# Side-chain changes in a nanobody against a bacterial nucleotidyltransferase family protein

Target, a bacterial nucleotidyltransferase family protein: MPEFDDLGNLPPGVHGATWDEIVRRFGWTSRRRDLLAGLKVALGPLREAGCRRVFVNGSFVTDKNEPGDIDVAWDPIDVDVDRLLEVEPVFGVFADGRAAQKAKFGCEFFPSSVAADLVGNTFVEFFQLDKETEAEKGIVALDL

Starting nanobody: EVQLVESGGGLVQAGGSLRLSCVASGISLSGSLLAWYRQPPGNERDWVATIGNTVKVYADSVKGRFTVSRDNAKNTLYLQMNSLEPEDTATYYCWDVWKDIWGQGTLVTVSS

A model of the two together, with the target as the first chain:
Amino acid sequence: MPEFDDLGNLPPGVHGATWDEIVRRFGWTSRRRDLLAGLKVALGPLREAGCRRVFVNGSFVTDKNEPGDIDVAWDPIDVDVDRLLEVEPVFGVFADGRAAQKAKFGCEFFPSSVAADLVGNTFVEFFQLDKETEAEKGIVALDL
Amino acid sequence: EVQLVESGGGLVQAGGSLRLSCVASGISLSGSLLAWYRQPPGNERDWVATIGNTVKVYADSVKGRFTVSRDNAKNTLYLQMNSLEPEDTATYYCWDVWKDIWGQGTLVTVSS
């Protein structure tokens, strides 16, 4: 996993990592360890429903000591939507946006990319832009 | 061209019913997680219901009165709204959650 750049972001690209590597790299505060515990719980339903890969994004994958949440992009293409909703209904609850997801897991979940039309950005591409500077930045991929 | 187009909105008296449709073109709805939202006048969009292939989740405010369904052969999402109340007045939108594609909305007005 590369070091953070001068803006506090990962260098541009999709950086593959194991769960243990993510914990070692991003778990340097108690807030971050709490967020990682919530993320680990949320990955169970996704794995059970057939999700094969997620991308960890947002301020969690920056040098910020106290990120508010984890933004997770996930690939829905092989996911059984009924199984996902049966195991964890919160993935289908959008009252007040994704507040129920954030409350339960500390995470917000966004579909990473499924054939949007031929001309649109995927969520993976969207998350690779710094919100303040619009510079390209890196994200982390985790196979499930 | 990828579009979601809602229809079936209109003026209805309290206690009445309406059926909304959302027809997709340029994409298939099959296999996607789909939702209905509504935006009351002067307010933010509120979630109404979500449907997988067959599994359904409803907001508390509509549970028991609204039924979401889909017909993949017609590439269409439906919302059956019964026992309508003035508080149900809103523009109703369909949303393909997987693809993050929204319709343009259909206005439902429930008069007292």
């Amino acid at each position: 996993m590369p070091e953070f750049d001068d803006l506090g972001n990962l260098p541009p690209g999709v950086h593959g990592a194991t769960w243990d590597e993510i914990v070692r790299r991003f778990g340097w505060t108690s807030r971050r360890r709490d967020l990682l515990a919530g993320l680990k719980v949320a990955l169970g339903p996704l794995r059970e429903a057939g999700c094969r890969r997620v991308f960890v994004n947002g301020s969690f994958v920056t040098d910020k000591n106290e990120p508010g949440d984890i933004d997770v992009a996930w690939d829905p293409i092989d996911v059984d939507v009924d199984r996902l909703l049966e195991v964890e209904p919160v993935f289908g609850v959008f009252a007040d946006g994704r507040a129920a997801q954030k409350a339960k897991f500390g995470c917000e979940f966004f579909p990473s990319s499924v054939a949007a039309d031929l001309v649109g950005n995927t969520f993976v591409e969207f998350f690779q832009l710094d919100k303040e500077t619009e510079a390209e930045k890196g994200i982390v991929a985790l196979d499930l | 061209e990828v579009q979601l187009v809602e229809s079936g909105g209109g003026l209805v008296q309290a206690g009445g019913s309406l059926r909304l449709s959302c027809v997709a073109s340029g994409i298939s709805l099959s296999g996607s997680l789909l939702a209905w939202y509504r935006q009351p006048p002067g307010n933010e969009r509120d979630w109404v219901a979500t449907i997988g292939n067959t599994v359904k989740v409803y907001a508390d405010s509509v549970k028991g009165r609204f039924t979401v369904s889909r017909d993949n052969a017609k590439n269409t999402l439906y919302l059956q709204m019964n026992s309508l109340e003035p508080e149900d007045t809103a523009t109703y939108y369909c949303w393909d959650v997987w693809k993050d594609i929204w319709g343009q909305g259909t206005l439902v007005t429930v008069s007292s």

The site on the target includes helical residues Val81, Asp82, Leu85, Glu86 and Gly92, a loop from Val93 to Ala95, and a largely nonpolar patch around Trp74, Pro76 and Pro111. Initially, the binder's CDR2 meets the helical residues, its framework Trp47 covers the loop, and its CDR3 reaches the patch. Both chains are numbered sequentially, without an antibody numbering scheme. All structures and outcomes here are computed rather than measured.

1. Might the G52I variant be expected to bind the target more poorly than the starting design? Prediction: Yes, far poorer binding is expected. Gly52 in CDR2 lightly brushes target Val81, Asp82 and Leu85, whereas the isoleucine variant cannot be placed reliably on the target. Glycine has no side chain, so a branched one may prevent the loop from approaching the helix. The starting design remains the current lead.

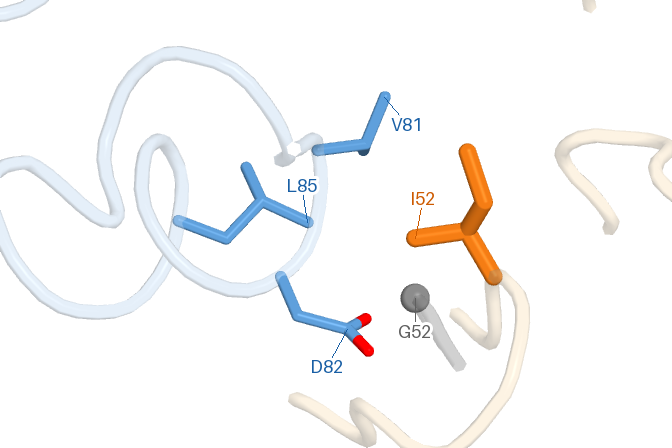
G52I beside target Val81, Asp82 and Leu85, with the old residue gray, the new one orange and the target's residues blue. These views use one predicted model apiece and draw its polar contacts as dashes; the description keeps to bonds found in a majority of the models.

2. Say we engineer V55Y into the binder: gain, loss, or no real change in binding? Prediction: A large loss. Val55 in CDR2 rests against target Asp82, Leu85 and Glu86. Tyrosine keeps the backbone hydrogen bond to Asp82 but packs against only the other two, suggesting that its long ring fits the helix less snugly than compact valine. Val55 stays.

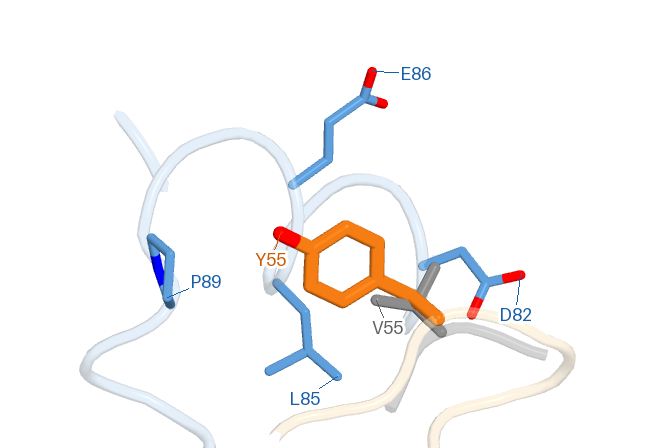
V55Y with target Asp82, Leu85, Glu86 and Pro89.

3. Does V97L/K99R compromise recognition of the target? Prediction: No, recognition improves. In CDR3, Val97 only grazes target Phe94 and Pro111, while the longer leucine settles against the Phe94 ring. Lys99 has no lasting contact, and arginine just reaches target Val114. Binder Leu33 also gains contact with target Val81. Better hydrophobic packing is a plausible cause, though neither change is tested alone. This variant becomes the current lead.

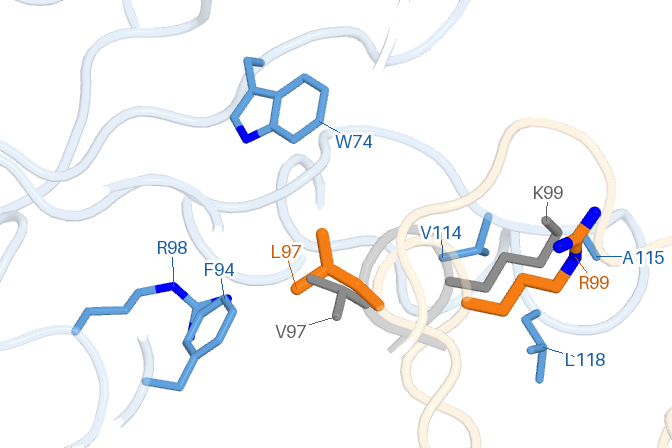
V97L/K99R with target Trp74, Phe94, Arg98 and Val114.

4. How would L33P alter the binder's engagement with the target? Prediction: It greatly weakens engagement. Leu33 in CDR1 spans target Val81 and Leu85, but proline reaches only Val81. Proline also restricts the backbone and removes an amide hydrogen, so local distortion may add to the lost packing. Leu33 is kept.

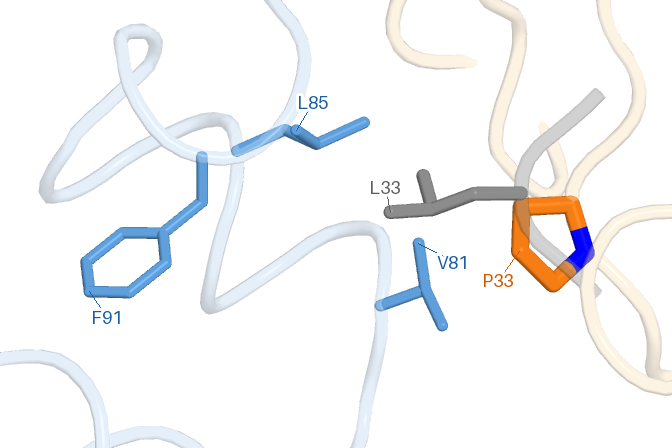
L33P with target Val81, Leu85 and Phe91.

5. Does G52D/W95M make the binder stick better to the target? Prediction: No, it makes binding much worse. In the current lead, Gly52 lies near target Asp82 and Trp95 in CDR3 leans on target Phe94; the variant has no dependable binding arrangement. Aspartate could crowd the helix or repel Asp82, and methionine gives up an aromatic surface. Their effects cannot be separated, and neither is adopted.

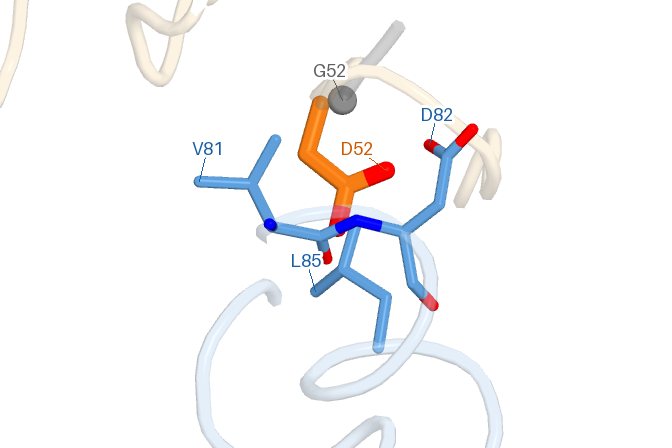
G52D, overlaid on the earlier design's pose, with target Val81, Asp82 and Leu85.

6. In the computational model, does G52N tighten or loosen the complex? Prediction: It loosens the complex severely. Glycine's glancing contact with target Val81, Asp82 and Leu85 again gives way to an uncertain placement. Since neutral, polar asparagine and nonpolar isoleucine both fare badly, limited space or a backbone shape requiring glycine seems the likeliest explanation. Gly52 stays.

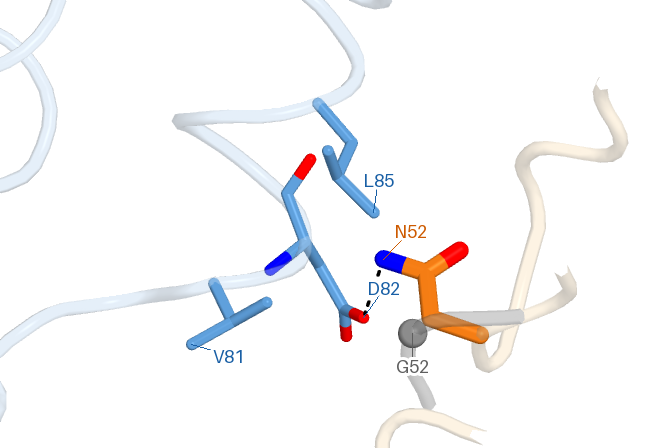
G52N with target Val81, Asp82 and Leu85.

7. Might T50V/L97V be expected to bind more poorly? Prediction: Yes, much more poorly, and the model finds no convincing placement. Thr50 in CDR2 touches target Gly92 and hydrogen-bonds to its backbone. Valine is similar in shape but lacks the hydroxyl, while reverting binder position 97 removes the leucine that meets target Phe94. Either loss could matter, and the current lead stands.

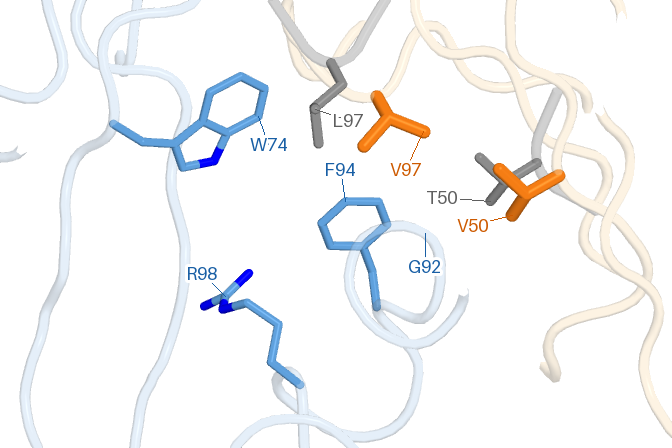
T50V/L97V with target Trp74, Gly92, Phe94 and Arg98.

8. Say we introduce I51Y/D100H: gain, loss, or no real change? Prediction: A loss. Ile51 in CDR2 skims target Leu85, and tyrosine makes no persistent contact. Asp100 in CDR3 has no steady partner in the current lead, whereas histidine lies against target Ala115. These contacts do not readily explain the decline. Both changes are dropped.

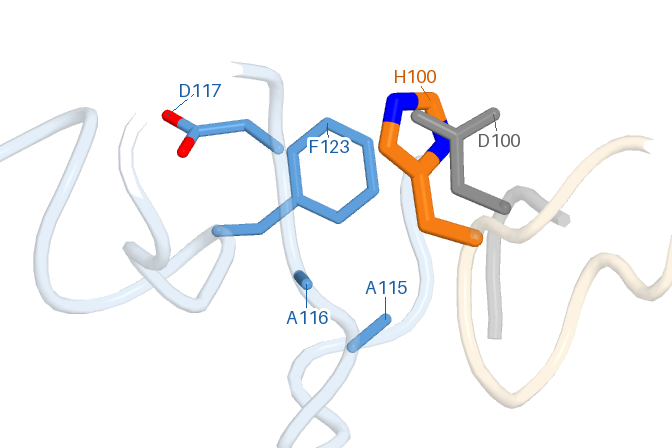
D100H with target Ala115, Ala116, Asp117 and Phe123.

9. Does L33F/L97K compromise recognition of the target? Prediction: Yes, severely. Phenylalanine preserves the contacts of binder Leu33 with target Val81 and Leu85. Lysine still lies against target Phe94, but brings a positive charge close to target Arg98. Repulsion is a reasonable suspect, although the extra bulk at binder position 33 may also contribute. Both leucines remain.

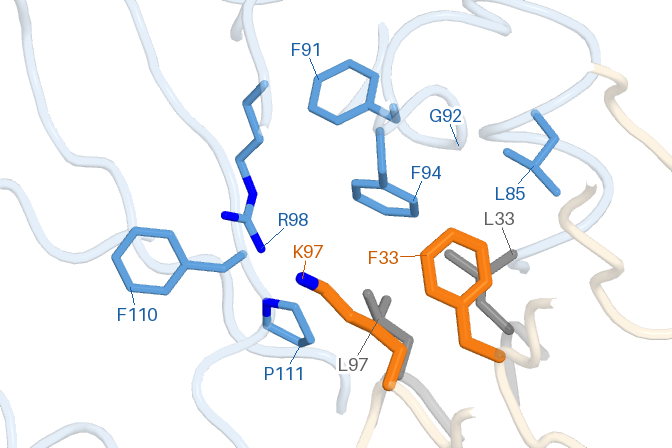
L33F/L97K with target Leu85, Phe91, Phe94 and Arg98.

10. How would D100S affect engagement with the target? Prediction: It leaves engagement about the same. Aspartate holds no stable contact here, and serine only brushes target Val114 and Ala115. The negative charge therefore appears to contribute little. The current lead retains Asp100.

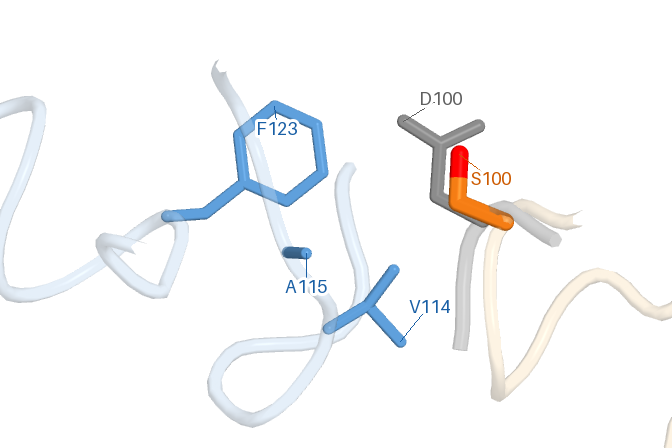
D100S with target Val114, Ala115 and Phe123.

11. Would N53E help the binder stick to the target? Prediction: No, binding stays roughly where it is. Asn53 in CDR2 hydrogen-bonds to target Asp82 through its backbone, and glutamate does likewise. A bond that does not use the binder's side chain may explain why even an acid is tolerated near Asp82. The change is not carried forward.

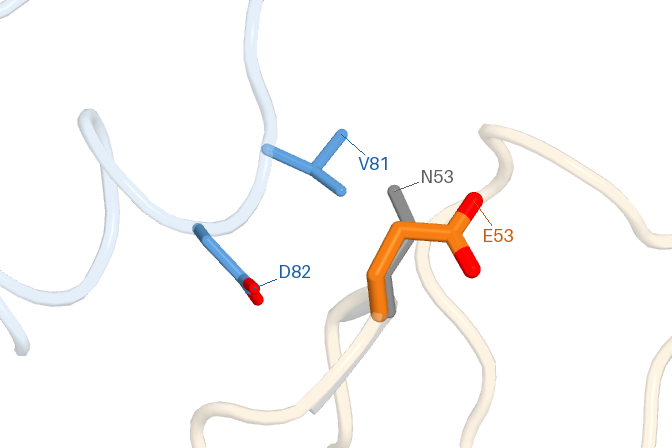
N53E with target Val81 and Asp82.

12. Does W98F tighten or loosen the modelled complex? Prediction: It tightens the complex. In the current lead, Trp98 in CDR3 contacts target Pro76 and Val81. Phenylalanine keeps both, adds target Trp74 and Pro111, and forms a backbone hydrogen bond to target Ser113. Binder Val57 also comes to rest on target Leu85. The smaller ring probably seats more comfortably in the nonpolar patch. This variant becomes the current lead.

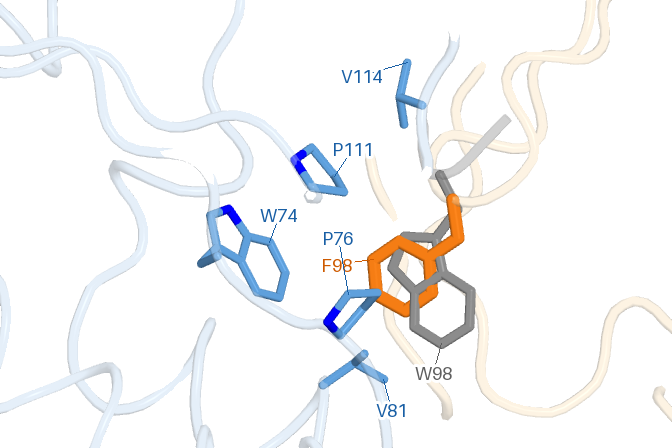
W98F with target Trp74, Pro76, Val81 and Pro111.

13. Might D100W be expected to bind more poorly? Prediction: No; binding should be similar. Binder Asp100 now touches target Val114, and tryptophan extends that contact to target Phe123. Meanwhile, binder Val57 leaves target Leu85, and binder Phe98 loses its bond to target Ser113. These differences may cancel, or each may matter little. Asp100 stays.

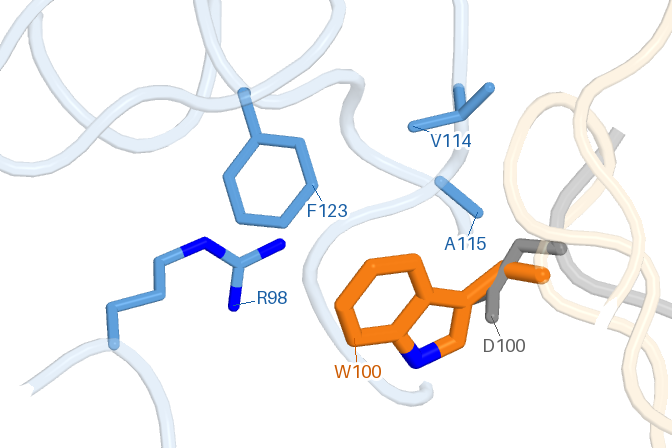
D100W with target Arg98, Val114, Ala115 and Phe123.

14. Suppose we put F98I into the binder: gain, loss, or no real change? Prediction: No real change. Isoleucine retains the packing against target Trp74, Pro76 and Pro111 and the backbone bond to Ser113. It gives up target Val81, and binder Val57 loses target Leu85. The patch seems to accept a medium-sized hydrophobic group without needing an aromatic ring. The current lead keeps Phe98.

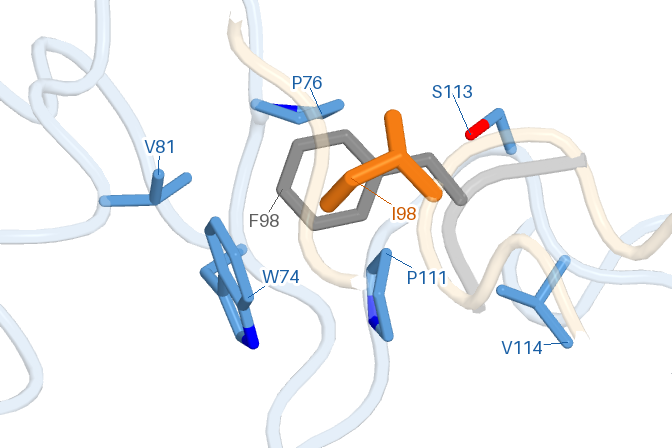
F98I with target Trp74, Pro76, Val81, Pro111 and Ser113.

15. Does T50I/N53G compromise recognition? Prediction: Yes, recognition is badly compromised. Isoleucine contacts target Leu85 and Gly92 but lacks threonine's hydrogen bond, while glycine preserves the backbone bond to target Asp82. The framework contacts also shift: binder Trp47 loses target Phe94 and Ala95, binder Tyr37 bonds to the backbones of target Gly92 and Phe94, and binder Glu44 approaches the like-charged target Asp96. Losing the hydroxyl may let the binder slip, though glycine's flexibility could share the blame. Neither change is kept.

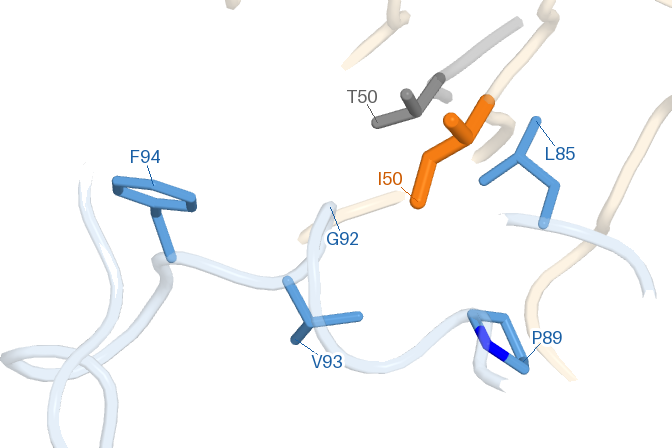
T50I with target Leu85, Pro89, Gly92, Val93 and Phe94.

16. How would T50Y/N53H alter engagement with the target? Prediction: It weakens engagement sharply. The original residues hydrogen-bond to target Gly92 and Asp82, respectively, but the variant's position is too uncertain to assign contacts. Tyrosine carries its hydroxyl at the end of a bulky ring and probably cannot stand in for threonine, although an effect of histidine cannot be excluded. The current lead is unchanged.

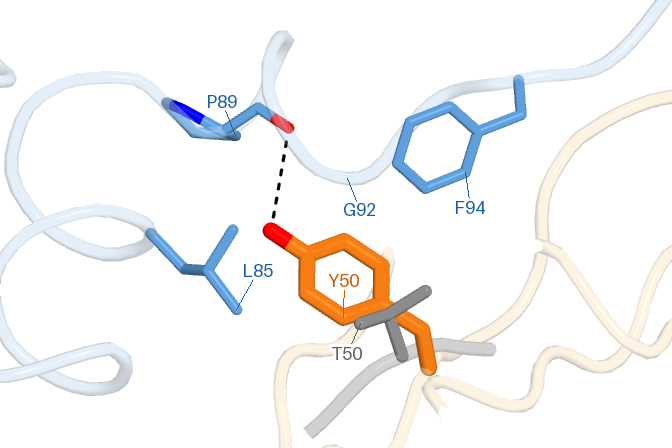
T50Y with target Leu85, Pro89, Gly92 and Phe94.

17. Does G31A make the binder stick better? Prediction: No, binding remains about level. Glycine and alanine at this CDR1 position both make only marginal contact with target Val81. Binder Val57 loses target Leu85, and the bond from binder Phe98 to target Ser113 disappears, again suggesting that neither interaction is essential. Gly31 is retained.

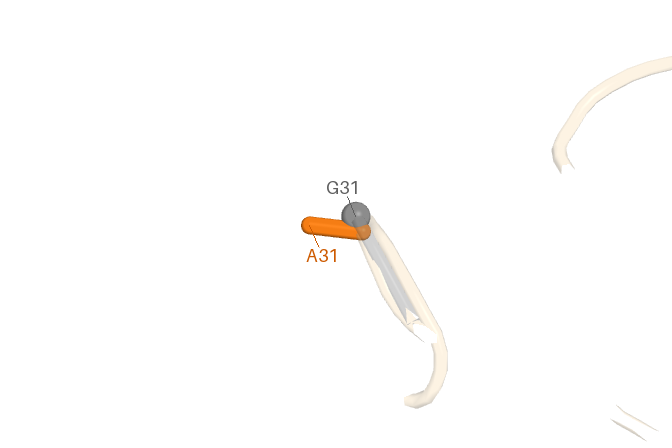
G31A, with no target residue near enough to be drawn.

The best design overall comes from variant 12 and carries V97L/K99R/W98F. It has a confidently modelled interface and is predicted to bind far better than the starting nanobody.

Final sequence: EVQLVESGGGLVQAGGSLRLSCVASGISLSGSLLAWYRQPPGNERDWVATIGNTVKVYADSVKGRFTVSRDNAKNTLYLQMNSLEPEDTATYYCWDLFRDIWGQGTLVTVSS

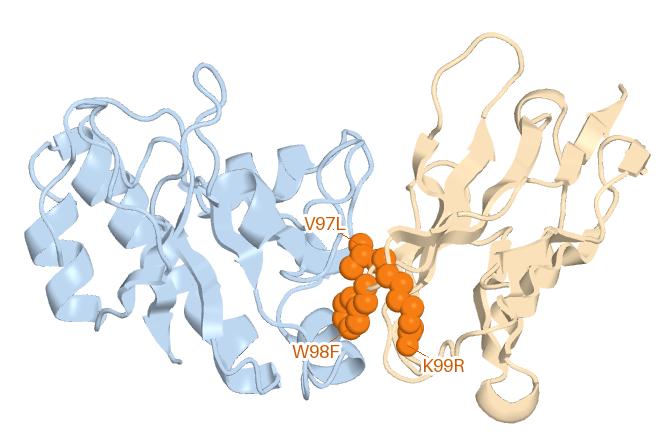
The final complex, with the target pale blue, the binder pale orange and the V97L/K99R/W98F side chains as orange spheres.

For this target, the predictions favor moderately sized hydrophobic side chains in CDR3. Leucine at binder position 97, introduced together with Arg99, meets target Phe94. Phenylalanine or isoleucine at binder position 98 suits the patch formed by target Trp74, Pro76 and Pro111. Against the helical surface, the predictions favor binder Leu33, compact Val55, glycine at 52 and threonine at 50, although position 50 is only ever changed alongside another. The backbone of binder residues 53 to 55 bonds to target Asp82, and binder Trp47, never varied, covers target Val93 to Ala95.

Binder positions 31, 53 and 100 tolerate the single changes tried, with no predicted gain. The predictions argue against adding a side chain at 52, proline at 33 and tyrosine at 55. On the less direct evidence of paired changes, they also discourage replacing Thr50 or placing a positive charge at binder position 97, beside target Arg98.